Designing a nanobody against a Flavobacteriaceae zinc-ribbon protein

Our target is a zinc-ribbon domain-containing protein from Flavobacteriaceae, with this sequence: MIIYGARAVHLKSAQPKSIICPSCSTQGSSVISIYRKHAHIFWIPLFPITKNGISQCQHCKKVLEPKEMPEPIKREYINLKNDTKGPIWQFAGLGIIAALISWGIYTNIEDKKKESVYLQLPQMGDVYKYKVENGNYSTFKIVDVSQDSIFISPNEYEINKIGQVYTIDKPENYSEIVYGMSKTKVKEMYDSGEIYDIDRLE

The site is a patch of strands and adjoining loops, mixing hydrophobic side chains, acidic groups and accessible backbone. Our binder is a nanobody of 112 residues, which starts as: EVQLVESGGGLVQAGGSLRLSCVASGITDNFDFAAWYRQPPGNERDWVATILVSRRLYADSVKGRFTVSRDNAKNTLYLQMNSLEPEDTATYYCWDQLNQIWGQGTLVTVSS

A model of the two together, with the target as the first chain:
């Protein structure tokens, strides 16, 4: 469940001495307040919404919205609104989202660089994740390497969800029967996307 | 043309030892991936041992008794069989991955 909404933040108030309350005729009793709403998700501000305001007489407690303000009060409201800047922290959520996206892009680029090295210099214990012809996913493990070939032990299981392939990567699931593959064939499978991930335990 | 020729089979009493040889003729690699299989009388061909570049793998039934090795200077694959049992009676074949070829087989008979 995603929690979202809008919340108002008070920015500035003024109490002009020349303003007369239209309801009780008391001079200098009206307080004009400016606020800015922001959208949020899980109470984290994402972006600001427009500035707005009210006036309230401190004598008779009459509250006026901008559409209800007489000309003298409305002029003071507009001047205060235009002079008031909203806090930059109302963009904090967008900053967090941008940082998370940037981190994800960075880690993906670094992972692809590592896979290129693993592909060129394969080692015993490397696990290759690949697409099976029927649309499922499986793994094979390198058990030895020659100059031109790798020797692999395939996983005896496959799974239909790419994100769950790690659940079948268990030592007991790998075949005792070993198969040879040329490094050229392995590179073709990687370039075509048939092999989509290479894991090396550090 | 590459051929594999097994030798060293014969009759041996239980508890005895034999060494099988598999000689490659022609131009071949160094047995980077080669194996021994056996076919007991009236049964399927079973895997016995595999030799890789840096690894040697054995079926559970022969671990500790059989040793696979090679001599690259002689283009020869060996299977040293110790503590032989009557259940080891079979025709033994060598197999080379690179050329995808089998030898002719050599019969090993273990008497009780």
């Amino acid at each position: 469940m995603i929690i979202y909404g809008a919340r108002a933040v008070h920015l500035k108030s003024a109490q002009p001495k020349s303003i007369i309350c239209p309801s009780c005729s008391t001079q200098g009793s009206s307080v004009i307040s400016i606020y800015r709403k922001h959208a949020h998700i899980f109470w984290i501000p994402l972006f600001p919404i427009t500035k707005n305001g009210i006036s309230q007489c401190q004598h008779c407690k009459k509250v006026l919205e901008p559409k209800e303000m007489p000309e003298p009060i409305k002029r003071e409201y507009i001047n205060l609104k235009n002079d008031t800047k909203g806090p930059i922290w109302q963009f904090a959520g967008l900053g967090i989202i941008a940082a998370l996206i940037s981190w994800g892009i960075y880690t993906n680029i670094e992972d692809k660089k590592k896979e290129s090295v693993y592909l060129q210099l394969p080692q015993m214990g490397d696990v290759y994740k690949y697409k099976v012809e029927n649309g499922n996913y499986s793994t094979f493990k390198i058990v030895d390497v020659s100059q031109d070939s790798i020797f692999i032990s395939p996983n005896e299981y496959e799974i239909n969800k790419i994100g769950q392939v790690y659940t079948i990567d268990k030592p007991e699931n790998y075949s005792e029967i070993v198969y040879g593959m040329s490094k050229t064939k392995v590179k073709e499978m990687y370039d075509s996307g048939e092999i989509y991930d290479i894991d090396r335990l550090e | 043309e590459v051929q594999l020729v097994e030798s060293g089979g014969g009759l041996v009493q239980a508890g005895g030892s034999l060494r099988l040889s598999c000689v490659a003729s022609g131009i071949t690699d160094n047995f980077d991936f080669a194996a021994w299989y056996r076919q007991p009388p009236g049964n399927e061909r079973d895997w016995v041992a595999t030799i890789l570049v840096s690894r040697r793998l054995y079926a559970d039934s022969v671990k500790g008794r059989f040793t696979v090795s090679r001599d690259n200077a002689k283009n020869t694959l060996y299977l040293q069989m110790n503590s032989l049992e009557p259940e080891d009676t079979a025709t033994y074949y060598c197999w080379d991955q690179l050329n995808q070829i089998w030898g002719q087989g050599t019969l090993v008979t273990v008497s009780s």

Numbering runs sequentially along each chain and follows no antibody scheme. In the binder's CDR1, Asp32 touches target Ser146, while Phe33 lies against target Phe151, Val178, Tyr179 and Gly180. In CDR2, Leu52 through Arg55 gather around target Asp144.

All structures and binding effects here come from computation, and none is an experimental finding. Each round is compared with the reference, the best design so far.

Problem: Can you tell me how binding shifts, if at all, with the binder mutations D32F/F33Y/L52S?

Solution: Predicted binding shifts far downward. The reference has Asp32 and Phe33 on the site and Leu52 against target Asp144, Phe151 and Val178, whereas the variant cannot be placed reliably. Lost hydrophobic contact at position 52 is a plausible cause, but we cannot single out one mutation. We keep the starting design.

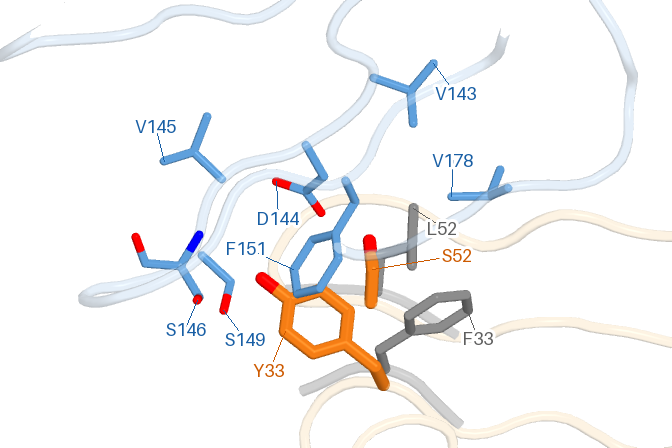
F33Y and L52S are laid onto the earlier pose, with old side chains gray, new ones orange, and target residues, including Asp144, Phe151 and Val178, blue. Each close-up shows one of several predicted models, with close polar atoms joined by dashes; the text counts only contacts that most of the models share.

Problem: In the computational model, does L52F tighten or loosen the complex?

Solution: It loosens the modelled complex greatly. Leucine's fit against target Asp144, Phe151 and Val178 gives way to an uncertain arrangement. Phenylalanine is also hydrophobic, so its larger, rigid ring may simply not fit. Leucine stays.

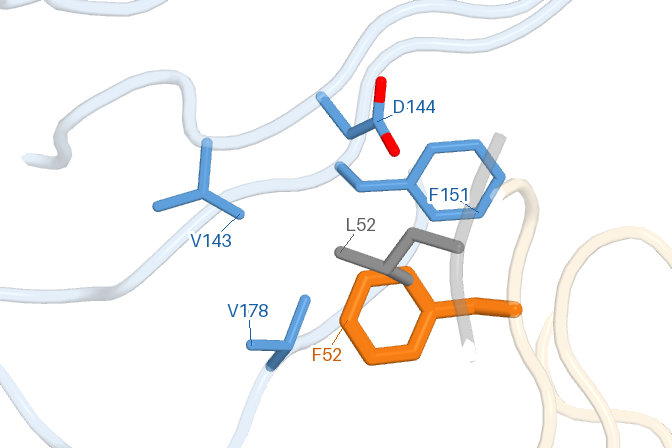
L52F is shown beside target Val143, Asp144, Phe151 and Val178.

Problem: What do you predict L52R does to target engagement?

Solution: Weaker engagement is predicted. Arginine could in principle pair with target Asp144, but no dependable pose emerges. Leucine also touches target Phe151 and Val178, which are probably poor neighbours for a charge, and we retain it.

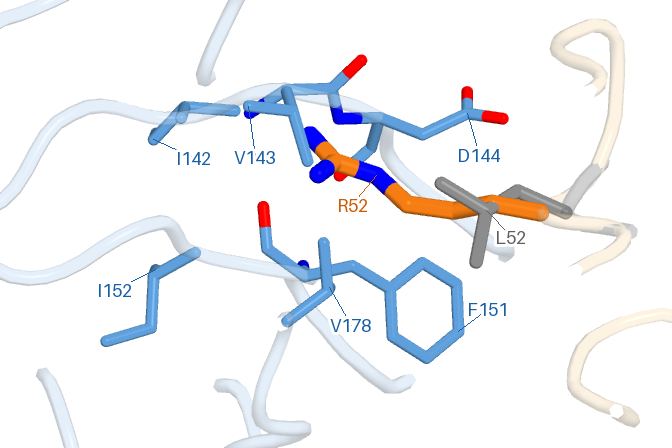
L52R is laid onto the earlier pose near target Asp144, Phe151 and Val178.

Problem: Does binding survive S54N intact?

Solution: No, it is predicted to weaken. Binder Ser54 hydrogen-bonds to target Asp144 through backbone and side chain, while the asparagine variant has no clear placement. Its longer amide may not reproduce the hydroxyl's geometry. The reference stands.

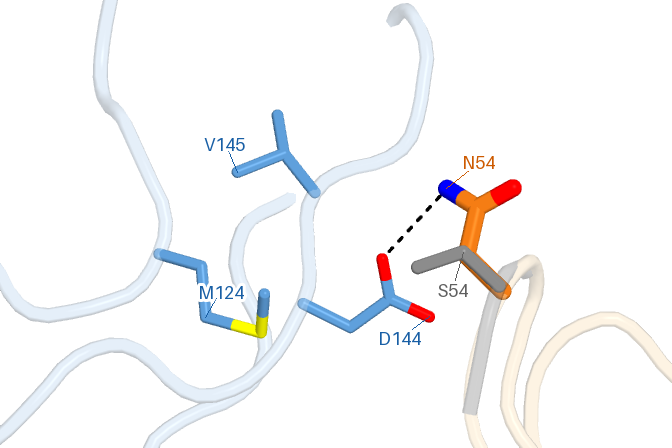
S54N appears with target Met124, Asp144 and Val145.

Problem: With S54T, is binding tightened or loosened?

Solution: Tightened, by the look of the prediction. Threonine keeps serine's backbone and side-chain hydrogen bonds to target Asp144, so the contacts do not explain the gain. Perhaps its branching steadies the hydroxyl facing the carboxylate. S54T enters the reference.

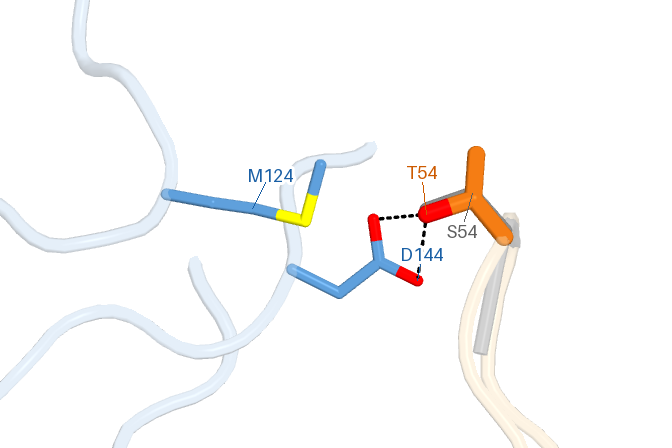
S54T is shown next to target Met124 and Asp144.

Problem: Does L52H confer improved recognition of the target?

Solution: No, predicted recognition worsens sharply. Where leucine nestles against target Asp144, Phe151 and Val178, histidine yields no trustworthy pose. Taken with phenylalanine and arginine, this polar ring suggests a space suited to a moderately sized aliphatic side chain. We keep leucine.

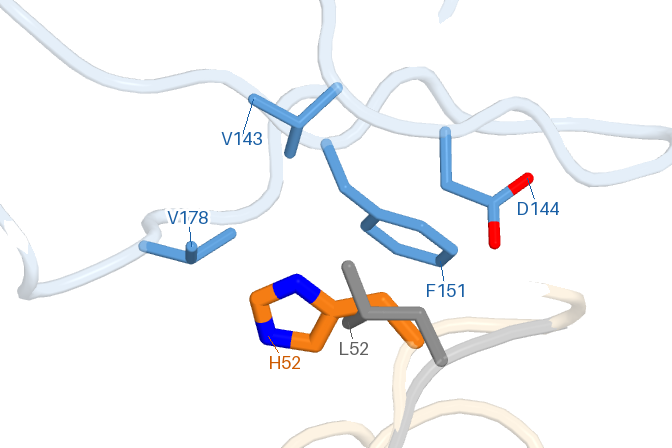
L52H is laid onto the earlier pose beside target Val143, Asp144, Phe151 and Val178.

Problem: How does binding shift, if at all, with F33G/V53P/L57R?

Solution: Predicted binding hardly shifts. Gly33 gives up the ring's broad contact and only grazes target Phe151. Pro53 lacks the amide hydrogen for valine's backbone bond to target Asp144, but rests against Asp144, Ser146 and Phe151. Arg57, replacing a leucine that scarcely reaches the target, meets its Val143 and Val178 and hydrogen-bonds to its Glu176 backbone. Elsewhere, binder Gln97 gains a bond to the target's Val178 backbone, and binder Arg55 loses its backbone bond to Asp144. Gains and losses may cancel, and the reference is unchanged.

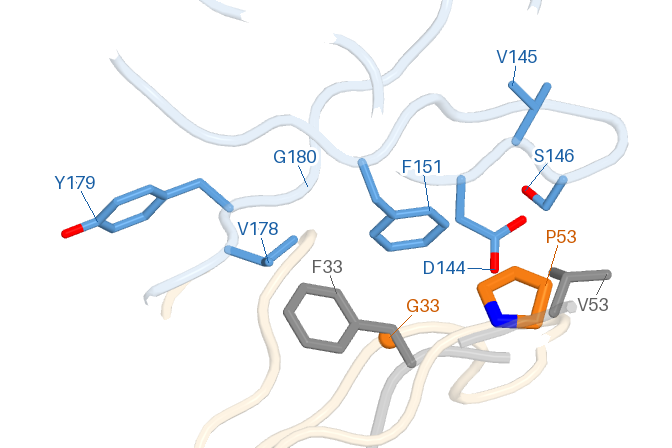
V53P and F33G are shown with target residues including Asp144, Ser146, Phe151 and Val178.

Problem: In the model, does F33I/L52F/T54N tighten or loosen the complex?

Solution: It loosens the modelled complex severely. The reference grips target Phe151 and Val178 through Phe33 and Leu52, and target Asp144 through Thr54; the variant has no reliable pose. L52F and asparagine at 54 each hurt separately, so we learn little about isoleucine. None is kept.

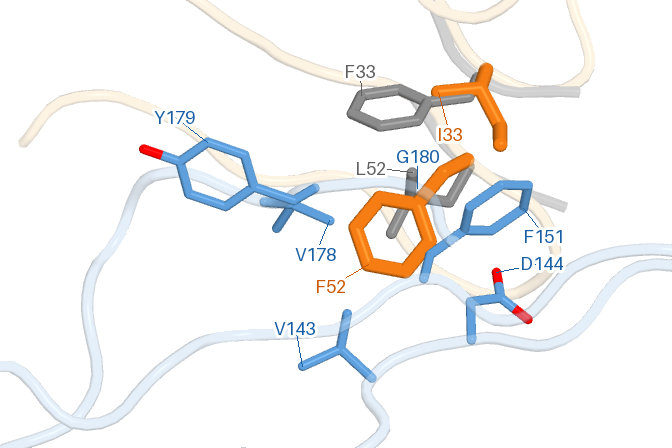
L52F and F33I are laid onto the earlier pose near target Asp144, Phe151, Val178 and Tyr179.

Problem: What consequence do you predict for target engagement from F33G alone?

Solution: Probably little change, according to the model. The ring's contact with target Phe151, Val178, Tyr179 and Gly180 shrinks to a brush with Phe151. However, binder Leu57 settles against target Val178, and binder Gln97 meets target Tyr179 and hydrogen-bonds to the Gly180 backbone. These contacts may compensate. Phe33 stays.

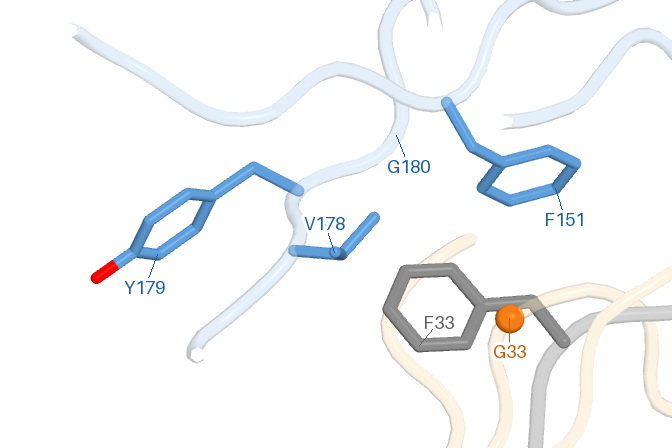
F33G appears beside target Phe151, Val178, Tyr179 and Gly180.

Problem: Does binding survive R55Q intact?

Solution: Yes, and it is predicted to improve. Glutamine preserves arginine's contacts with target Met124 and Asp144, including the backbone hydrogen bond to Asp144, and adds packing against target Val143. Arginine forms no salt bridge here, so a shorter, neutral side chain may fit better at little cost. R55Q joins S54T in the reference.

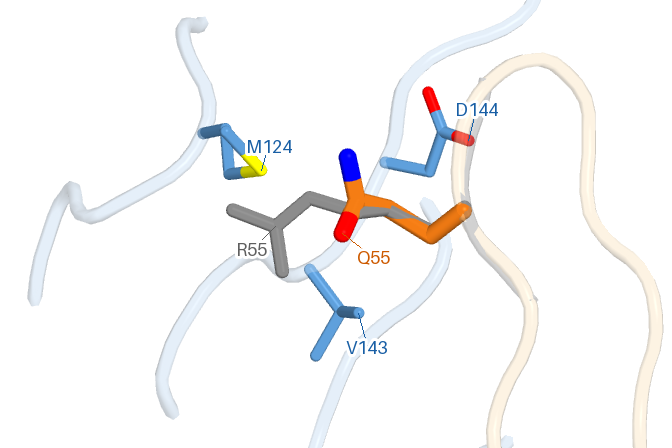
R55Q is shown with target Met124, Val143 and Asp144.

Problem: With A34M/V53P/L57R, is binding tightened or loosened?

Solution: Tightened, as modelled. Pro53 trades valine's backbone bond to target Asp144 and contact with Ser146 for packing against Asp144 and Phe151. Arg57 lies along target Val143 and Val178, which leucine only skims, presumably using its long hydrocarbon stem. Position 34 makes no lasting target contact as either alanine or methionine.

Other binder residues adjust too. Thr54 presses against target Asp144, Gln55 leaves target Met124 and Asp144 to hydrogen-bond with the Val143 backbone, and Gln97 bonds to the target's Gly180 backbone. We cannot apportion the credit, and all three mutations enter the reference.

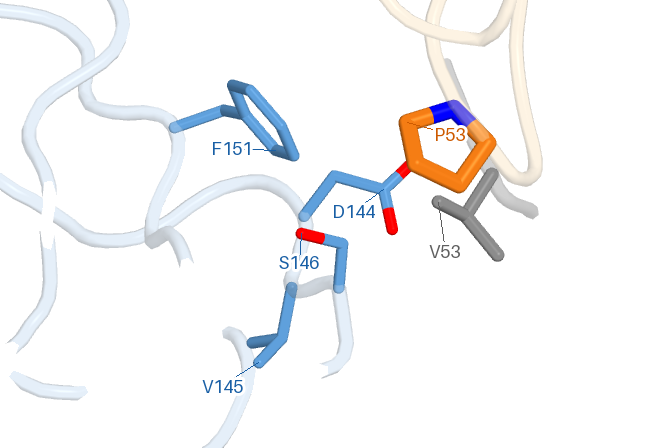
V53P is shown against target Asp144, Val145, Ser146 and Phe151.

Problem: Does F33S confer improved recognition of the target?

Solution: No, computed recognition is far worse. Serine still touches target Phe151 but loses Val178, Tyr179 and Gly180, although binder Gln97 gains packing on the latter pair. Lost bulk cannot be the whole explanation, since glycine is tolerated in an earlier reference. The hydroxyl may suit this hydrophobic patch poorly, or the present reference may depend more on the ring. We keep phenylalanine.

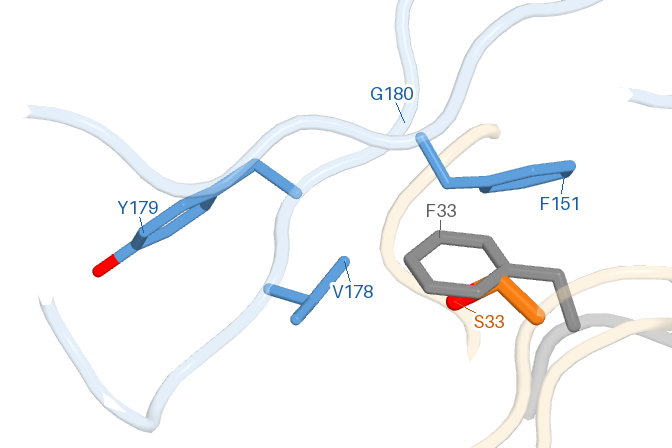
F33S appears with target Phe151, Val178, Tyr179 and Gly180.

Problem: Can you say how binding shifts, if at all, with Q97N in CDR3?

Solution: It shifts steeply downward in the prediction. Glutamine hydrogen-bonds to the backbone of target Gly180, which asparagine hardly reaches, probably because it is a methylene shorter. Binder Leu98 also loses its hold on Gly180. New contacts from binder Asp32 and Gln55 apparently fail to compensate, and Gln97 remains.

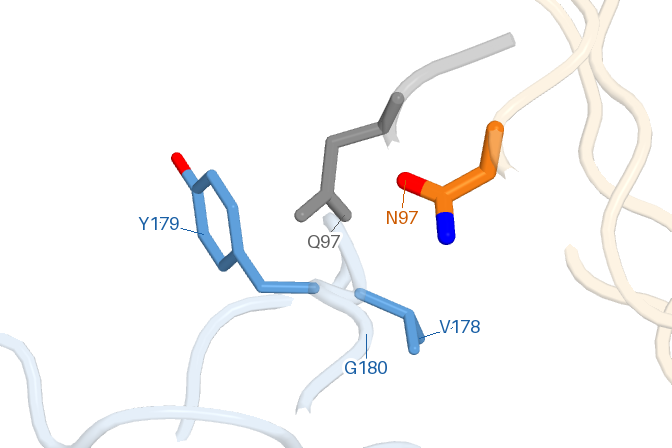
Q97N is shown near target Val178, Tyr179 and Gly180.

Problem: In the model, does Q55M tighten or loosen the complex?

Solution: It loosens the modelled complex greatly. Methionine cannot make glutamine's hydrogen bond to the backbone of target Val143, and only brushes Met124, Val143 and Asp144. Binder Arg57 also leaves Val143, while gaining a salt bridge to target Glu176. The hold around Val143 seems to matter more than that charge pair, so Gln55 stays.

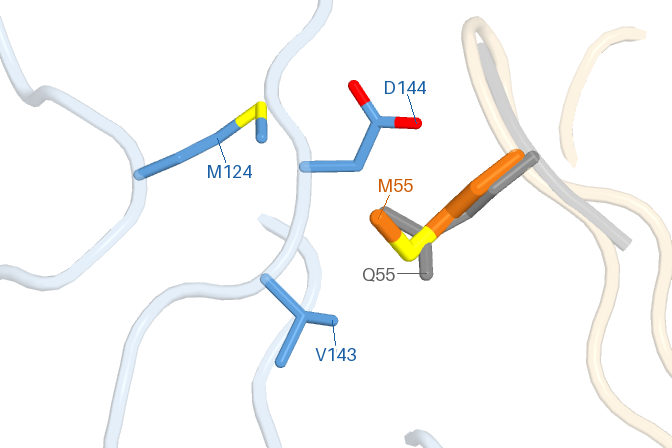
Q55M appears beside target Met124, Val143 and Asp144.

Problem: What do you predict F33Y does to target engagement?

Solution: Weaker engagement is expected. Tyrosine keeps the ring against target Phe151, Val178 and Tyr179, loses Gly180, and adds a hydrogen bond to the Val178 backbone. Binder Asp32 also gains contact with target Ser146 and Phe151. These contacts do not readily explain the decline, though accommodating the hydroxyl may carry a cost. Phenylalanine is retained.

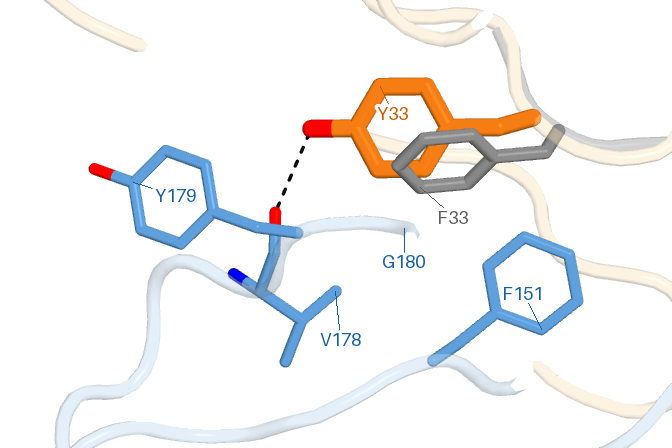
F33Y is shown with target Phe151, Val178, Tyr179 and Gly180.

Problem: Does binding survive Q97S intact?

Solution: No, predicted binding weakens. Serine loses glutamine's hydrogen bond to the target's Gly180 backbone and makes only glancing contact with Tyr179 and Gly180. Short reach is again a likely cause, although length alone cannot explain why asparagine fares worse. We keep glutamine.

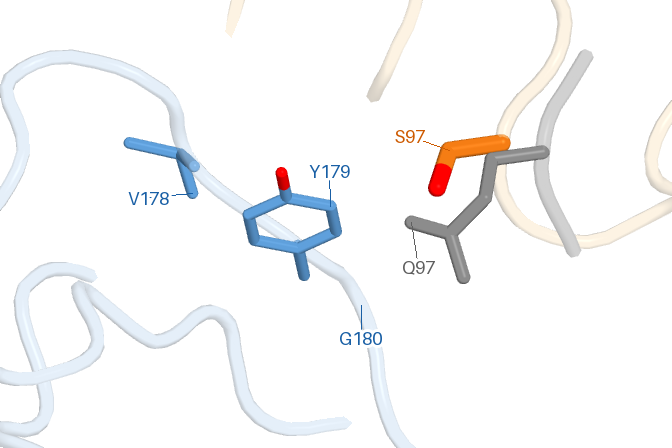
Q97S appears near target Val178, Tyr179 and Gly180.

The best design overall carries A34M/V53P/S54T/R55Q/L57R. It is predicted to bind far better than the start, with a confidently modelled interface, and its sequence is: EVQLVESGGGLVQAGGSLRLSCVASGITDNFDFMAWYRQPPGNERDWVATILPTQRRYADSVKGRFTVSRDNAKNTLYLQMNSLEPEDTATYYCWDQLNQIWGQGTLVTVSS

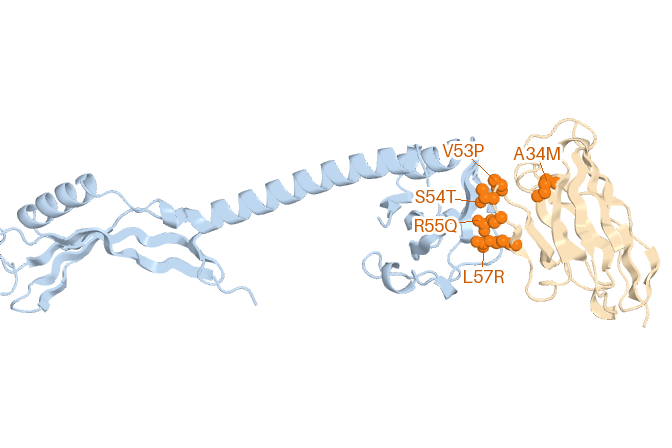
The whole final complex shows the target in pale blue and the binder in pale orange, with the side chains of A34M/V53P/S54T/R55Q/L57R as orange spheres.

So what does this target want from a binder? The predictions favor hydrophobic cover for its Phe151 and Val178, supplied by binder Leu52 and Phe33. Position 52 accepts none of the replacements tried. At 33, phenylalanine does better than serine or tyrosine, although glycine roughly matches it in an earlier reference where other residues gain contact.

They also favor neutral hydrogen-bonding side chains of suitable reach: binder Thr54 for target Asp144, Gln55 for the backbone of target Val143, and Gln97 for the backbone of target Gly180. Binder Pro53 and Arg57 add packing, though their benefit appears only as a set with Met34. Binder Trp47, against target Glu176 and Ile177, and Leu98, against target Gly180, extend the interface but remain untested, as does binder Asp60, whose negative charge sits near that of target Glu176.

The predictions argue against rings or a positive charge at binder position 52, hydroxyl-bearing side chains at 33, asparagine at 54, methionine at 55, and shorter polar side chains at 97.